# Mutating a minibinder against nuclear RNA export factor 1

A phenylalanine on a β-strand, surrounded by side chains of the starting binder, marks this site on nuclear RNA export factor 1 from the melanogaster subgroup of fruit flies. Every structure here is a model, and computation, not experiment, decides whether a mutation helps, hurts or leaves binding alone.

Target: MLRSCPVLNPLKINPRYKHTGGEQDTAEDSGALFTFFVDSYDVASALFRRGWLDNRVWLKVSDQMPKIWINAFFRLRLTRVLLDRYNQDEHRLDLTLFYKDEALDRDFCALAESHCLSTVLGIVGREMPELEVLILDRNHLTNLWAFSLMEHRFPRLQSISLRQNNIGNVNSLRVFQFLPLTELNLQNNPLPAGYEREVRDIWPSLQVLNEIQVTPDPKIIQLF

Starting binder: MRRSSRPYLVDAPVRLSAAEWRDALRSGRPLSADQVFYERTGDGRSVEIRIRVGDRVLRYRVPI

The predicted pose of the binder on its target:
Amino acid sequence: MLRSCPVLNPLKINPRYKHTGGEQDTAEDSGALFTFFVDSYDVASALFRRGWLDNRVWLKVSDQMPKIWINAFFRLRLTRVLLDRYNQDEHRLDLTLFYKDEALDRDFCALAESHCLSTVLGIVGREMPELEVLILDRNHLTNLWAFSLMEHRFPRLQSISLRQNNIGNVNSLRVFQFLPLTELNLQNNPLPAGYEREVRDIWPSLQVLNEIQVTPDPKIIQLF
Amino acid sequence: MRRSSRPYLVDAPVRLSAAEWRDALRSGRPLSADQVFYERTGDGRSVEIRIRVGDRVLRYRVPI
């Protein structure tokens, strides 16, 4: 199910798609911007060809995330939302479907957008240095470069879930390679068949992969 | 439009009358997440889009 995050701020139509017909110009009208994700090419292509739904609903389809401006008030709201998702007793942060959090109100913050992700990770690093479990399920993640140096930011981090994202190759996951992961969930990502073997080579410390117990390689001793 | 391994972002600006805008702001309903719903039709040949604005739902059907 695709979801949206209405944004009242003036996110402009990306100029690279200007050939989709004209805007309605009325002095008494105002606009609301609705933003949502579409996962399939055939639906996205149909919406792109359509261009608009009627006289007053415009469609702009992009395979690039728009830049999002994060000011001080937005950052304060992000901090509150993140703290509400954090279980301090279990050192667990659940960011499942983060961009759909109703407490974000009129602000759009998708972890698939690199500025949003970097800002969120900065806040988490400052507020939650004892983090042990990070859940990133269903965030449309593809590019993981913002997770660089997580082993320095979160020395106790040992469990990551990336279920239902758009991760297409194991090489993208190597950004986490220096974390001594004991648990990793990669279910429902477009990874090539047989990827599980390569993942176990990267993290010989794994005890659980994709909710399945795995036997650690007896030839490898991990010292952290 | 090229194929992408990433999800596609759809921006949908909606023009509202002044009355609709005031109603949306005063409805007590948040103008945040879950205001747009998208679903393939049962035959798979179309997609239905619903946009909630205040108390109203705008409904559209787009052939694939």

Each design mutates the parent sequence, the best binder so far, and is compared with it. Mutated residues belong to the binder, and the residues they contact belong to the target.

## V10H, V14L, L25W

Problem: In the binder's first strand, Val10 lies against target Phe36, Val38 and Val61, and Val14 against Phe34 and Val57. Helical Leu25 grazes target Leu8. What follows from enlarging all three?

Solution: Predicted affinity is far lower, and no reliable complex emerges. Bulkier side chains may crowd the strand's hydrophobic contacts.

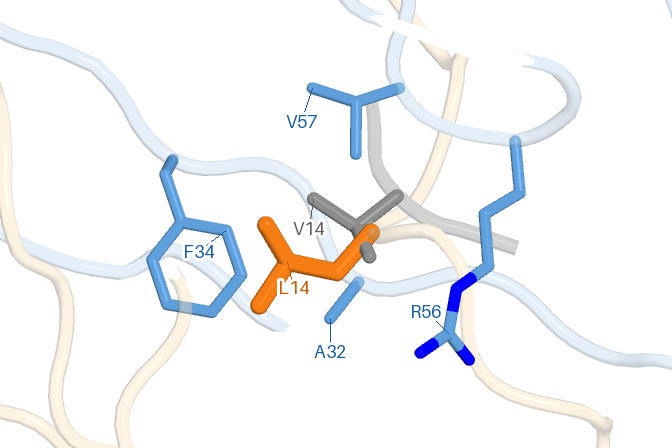
V14L near target Phe34 and Val57, with the old side chain gray, the new one orange and the target blue. Each close-up shows one of several predicted models, with close polar atoms joined by dashes; the discussion ignores those that don't recur across predictions.

## R2Y, E20K

Problem: Loop residue Arg2 brushes target Tyr41 and Asp63, while helical Glu20 forms a salt bridge with Arg56. How do tyrosine and lysine fare?

Solution: Predicted binding is greatly reduced, and the binder's placement is uncertain. Lysine may turn attraction to target Arg56 into repulsion.

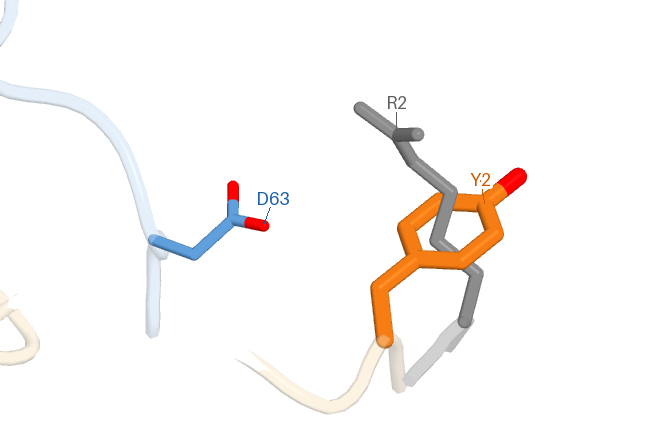
R2Y beside target Asp63.

## S5D, A12V, L31N

Problem: Strand residue Ala12 pairs with target Phe34 through its backbone. In the loops, Ser5 scarcely reaches the target and Leu31 rests on Leu8. What do these mutations do?

Solution: Predicted affinity is higher, and this becomes the parent sequence. Val12 keeps the pairing and adds packing against target Phe34, Phe36 and Leu59. Asp5 and Asn31 touch little, so the strand-friendly, hydrophobic valine is the likeliest contributor.

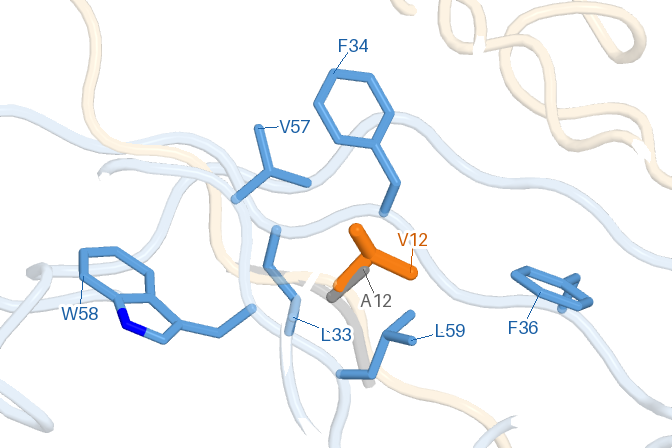
A12V among target Phe34, Phe36 and Leu59.

## V10Y, D11A, A24W

Problem: Val10 sits among hydrophobic target residues, Asp11 touches Leu33 and hydrogen-bonds to Thr35, and helical Ala24 has no steady partner. How does this combination compare?

Solution: It is predicted to weaken binding greatly. Tyr10 reaches target Ala44 and Phe48, and Trp24 meets Phe34, but the binder shifts and its Val12 leaves Phe34. Ala11 keeps only backbone pairing. The added rings may displace a better fit.

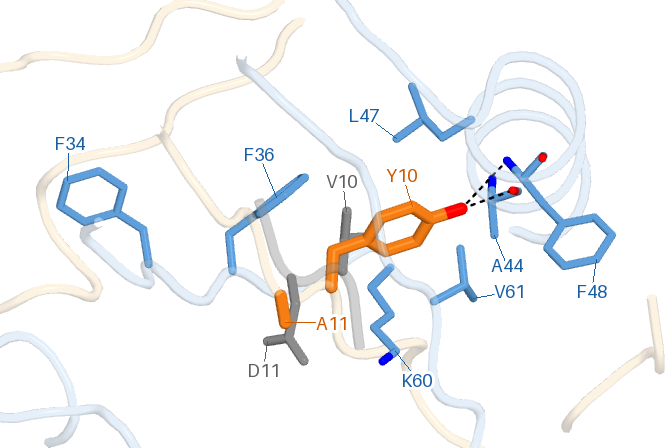
V10Y and D11A with target Phe36, Ala44, Phe48 and Lys60.

## L9P, R15G, P63A

Problem: Leu9 contacts target Thr35, Phe37 and Pro66, and Arg15 contacts Arg56 and Trp58. Pro63 grazes Ala46 and Arg50. What happens when these strand residues change?

Solution: Predicted binding falls sharply. Pro9 still pairs with target Ser62, but Gly15 loses its hydrogen bonds, and the shifted binder gives up the Glu20 salt bridge. Proline and glycine both suit strands poorly, which may explain the loss.

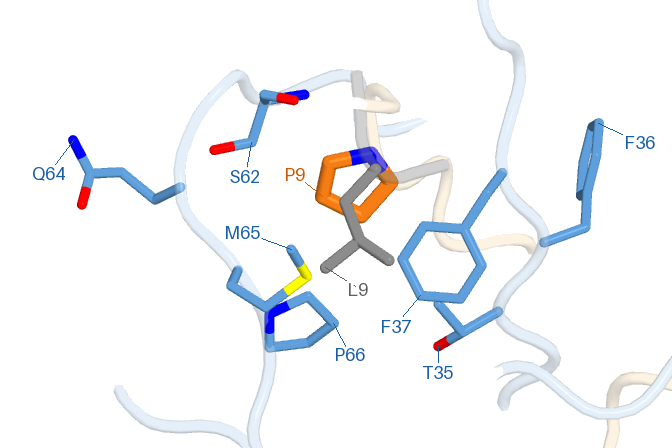
L9P near target Phe37, Ser62 and Pro66.

## M1S, E20R, F37H

Problem: Terminal Met1 nestles among target Tyr41, Ala44, Ser45, Phe48 and Val61. Glu20 pairs with Arg56, and strand residue Phe37 hardly meets the target. What is the effect of these mutations?

Solution: They are predicted to be very harmful, leaving no dependable model of the complex. Serine probably cannot fill methionine's place, and position 20 again sets a positive charge against target Arg56.

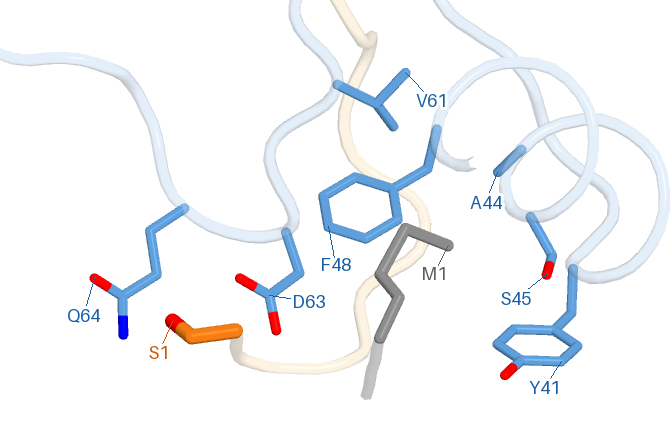
M1S near target Tyr41, Ala44 and Phe48.

## A33V, F37L

Problem: Loop residue Ala33 has no lasting contact, and Phe37 only skims the target's N-terminal segment. What do valine and leucine change?

Solution: Predicted binding is essentially unchanged, so the parent sequence stays. Val33 brushes target Asp105 and Leu37 finds no steady partner, consistent with peripheral positions.

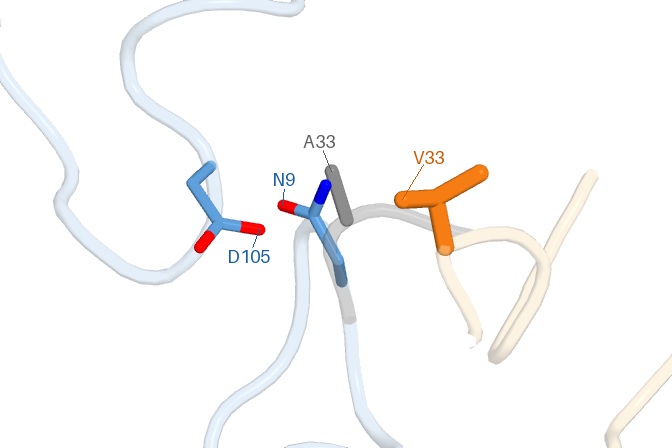
A33V near target Asn9 and Asp105.

## W21R, A33P

Problem: Helical Trp21 leans on target Ser30 and Gly31, while Ala33 remains without a partner. How do arginine and proline compare?

Solution: Predicted binding is improved, and both mutations carry forward. Arg21 hydrogen-bonds to the backbone of target Thr26 and Ala27, though later models lack these bonds. Arginine may suit this polar stretch, and Pro33, with no steady contact, may stiffen its loop.

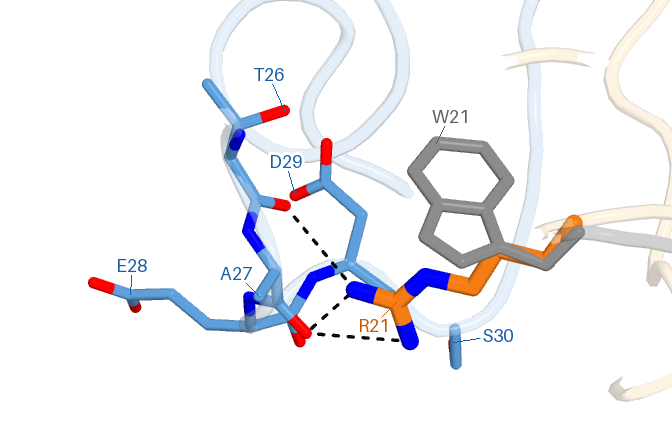
W21R beside target Thr26, Ala27 and Ser30.

## P7V, N31H, I49Y

Problem: In the loops, Pro7 touches target Phe37, Tyr99 and His140, and Asn31 touches Asp105. Strand residue Ile49 meets Leu53. What results from replacing them?

Solution: Predicted affinity drops steeply, and no trustworthy pose is found. Lost proline rigidity or crowding by tyrosine could be responsible.

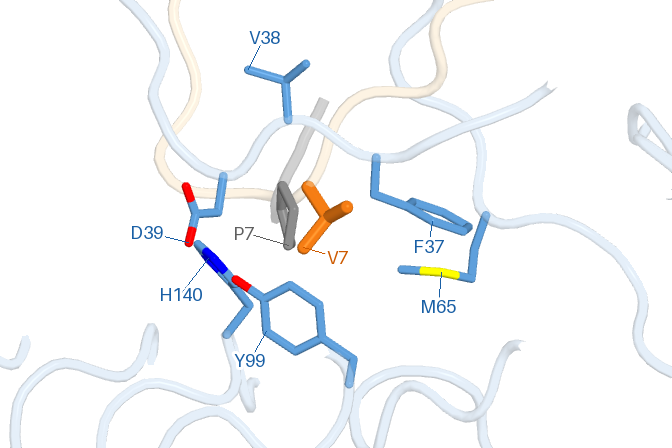
P7V near target Phe37, Tyr99 and His140.

## L9R, Q35N, Y38W

Problem: Leu9 lies on target Thr35, Phe37 and Pro66, loop residue Gln35 on Phe34, and strand residue Tyr38 on Phe36, Val38 and Val43. How does this trio fare?

Solution: It is predicted to strengthen binding and becomes the parent sequence. Arg9 retains target Thr35 and Phe37, and Asn35 retains Phe34. Trp38 covers Phe36 and Val38 while hydrogen-bonding to the backbone of Phe37. That bond may help, although no mutation is tested alone.

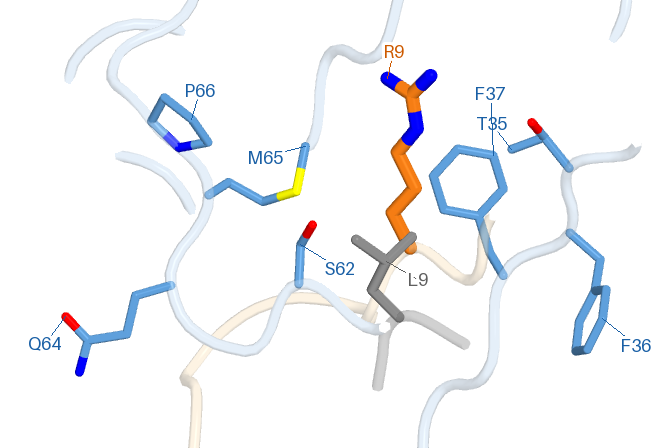
L9R beside target Thr35, Phe37 and Ser62.

## R2N, R9N, A18N

Problem: Arg9 stretches across target Thr35 and Phe37, Arg2 makes only glancing contacts, and helical Ala18 has no steady ones. What does asparagine do at each?

Solution: Predicted affinity is lower. Asn9 stays paired with target Ser62 and touches Pro66, but loses Thr35 and Phe37, perhaps because it is too short. The other positions' contacts hardly change.

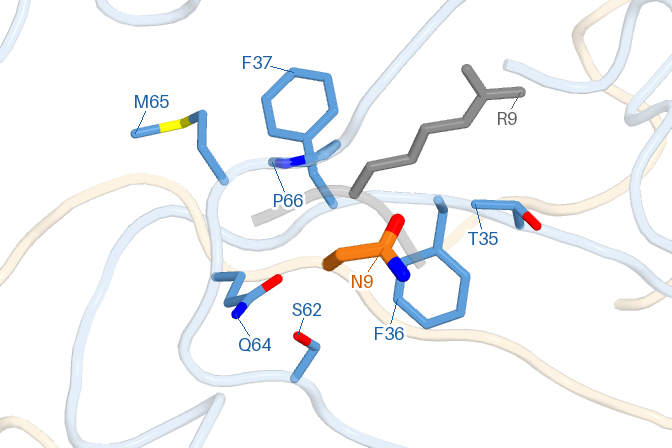
R9N near target Thr35, Phe37 and Pro66.

## R3S, L58E, R61K

Problem: Loop residue Arg3 rests against target Tyr41. In the last strand, Leu58 grazes Arg56 and Val57, and Arg61 grazes Arg50. How do their replacements perform?

Solution: The design is inferior by the score. Ser3 lets go of Tyr41, and binder Met1 loses target Ala44 and Phe48, suggesting a loosened N-terminus. Glu58 and Lys61 remain marginal.

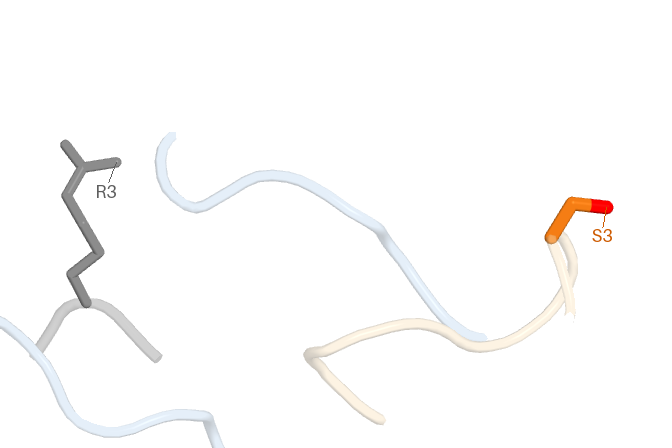
R3S, with no target residue near enough to draw.

## Y8H, P13D, R21Y

Problem: In the first strand, Tyr8 contacts target Val38, Tyr41, Ala44 and Val61, among others, and Pro13 contacts Tyr17, Leu33 and Trp58. Arg21 touches Ser30. What do these mutations bring?

Solution: Predicted binding is reduced. Asp13 loses target Tyr17, while Tyr21 gains it. His8 turns toward Met65 and Pro66, the binder shifts, and its Met1 leaves Tyr41. The smaller ring may support the N-terminus less well.

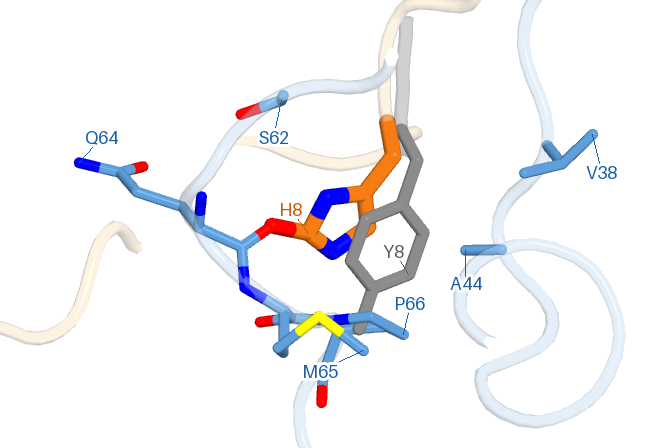
Y8H near target Val38, Ala44, Met65 and Pro66.

## P7A, I49D

Problem: Pro7 meets target Tyr99 and His140, and Ile49 meets Phe36 and Leu53. What happens with alanine and aspartate?

Solution: The pair is predicted to be very harmful. The binder moves, Ala7 settles against target Phe37, Pro66 and Phe108, and Asp49 barely reaches Phe36. A charge probably suits that hydrophobic surface poorly, and losing proline may add to the cost.

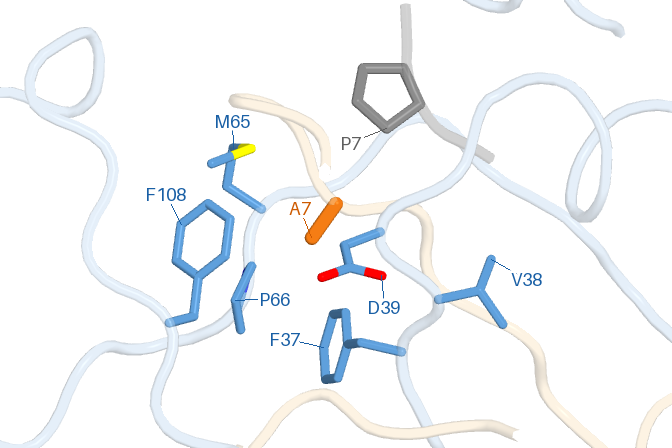
P7A near target Phe37, Pro66 and Phe108.

## V14D, W38Y, V53I

Problem: Strand residues Val14 and Val53 both touch target Phe34, and Trp38 covers Phe36 and Val38. How does the binder respond to these mutations?

Solution: Predicted affinity is much lower. Asp14 pairs with target Gly31 instead of Ala32, so the strand slips out of register. Ile53 loses Phe34, and Tyr38 lacks tryptophan's hydrogen bond. Since earlier parent sequences tolerate Tyr38, aspartate at a hydrophobic contact is the stronger suspect.

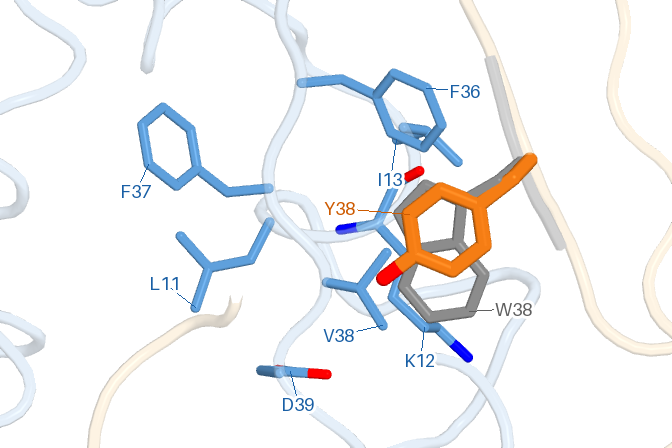
W38Y beside target Phe36, Phe37 and Val38.

## D5S, R6G, V12A

Problem: In the N-terminal loop, Asp5 skims target His140 and Arg6 touches Met65. Val12 presses against Phe34 and Phe36. What comes of shrinking them?

Solution: Predicted binding weakens greatly. Ala12 keeps only backbone pairing, Ser5 and Gly6 make faint contacts, and binder Met1 is dislodged as the pose changes. Lost packing and a floppier loop may both contribute.

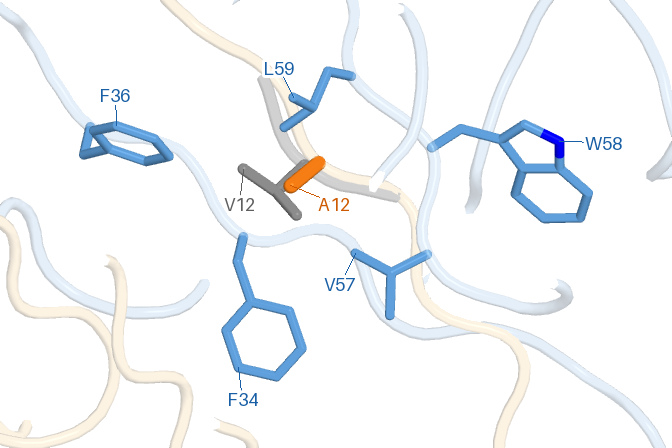
V12A near target Phe34 and Phe36.

## R9H, V12A, L16F

Problem: Arg9 lies on target Thr35 and Phe37, Val12 on Phe34 and Phe36, and loop residue Leu16 on Ala32. How does this set compare?

Solution: Predicted binding is far weaker. His9 preserves its contacts and Phe16 adds packing on target Ser30 and Gly31, but Ala12 loses its side-chain packing and binder Pro13 unpairs from Trp58. This again suggests, without isolating it, that valine matters at position 12.

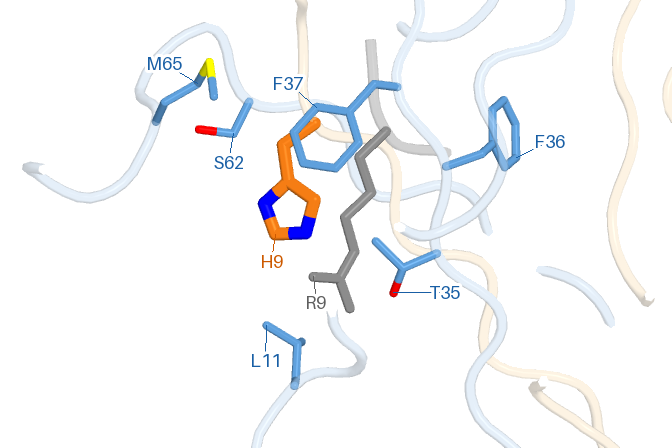
R9H beside target Thr35, Phe37 and Ser62.

## What the target wants

The best design carries S5D, L9R, A12V, W21R, L31N, A33P, Q35N and Y38W. Its interface is confidently modelled, and its predicted affinity is far higher than the starting binder's.

Final binder: MRRSDRPYRVDVPVRLSAAERRDALRSGRPNSPDNVFWERTGDGRSVEIRIRVGDRVLRYRVPI

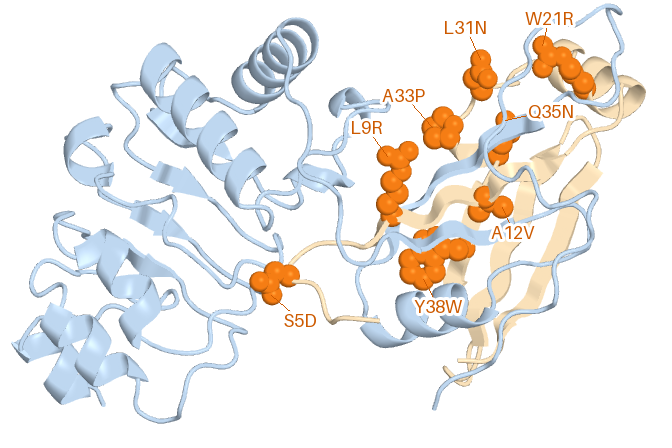
The final complex, with the target pale blue, the binder pale orange and mutated side chains as orange spheres.

The predictions favor a binder strand, residues 8 to 15, that pairs with target backbone on both sides. Valines at binder positions 10, 12 and 14 fit the hydrophobic surface around target Phe34 and Phe36, backed by Trp38 and Ile49. Position 9 seems to prefer a long side chain across target Thr35 and Phe37.

The models also favor keeping binder Met1, Arg3 and Tyr8 around target Tyr41, proline at position 7, and Glu20 opposite target Arg56. Binder positions 33 and 37 appear tolerant.

Because mutations come in groups, individual blame is an inference. The predictions nonetheless argue against positive charge at binder position 20, aspartate at 14 or 49, rings at 10, alanine at 12, and new prolines or glycines in the pairing strand.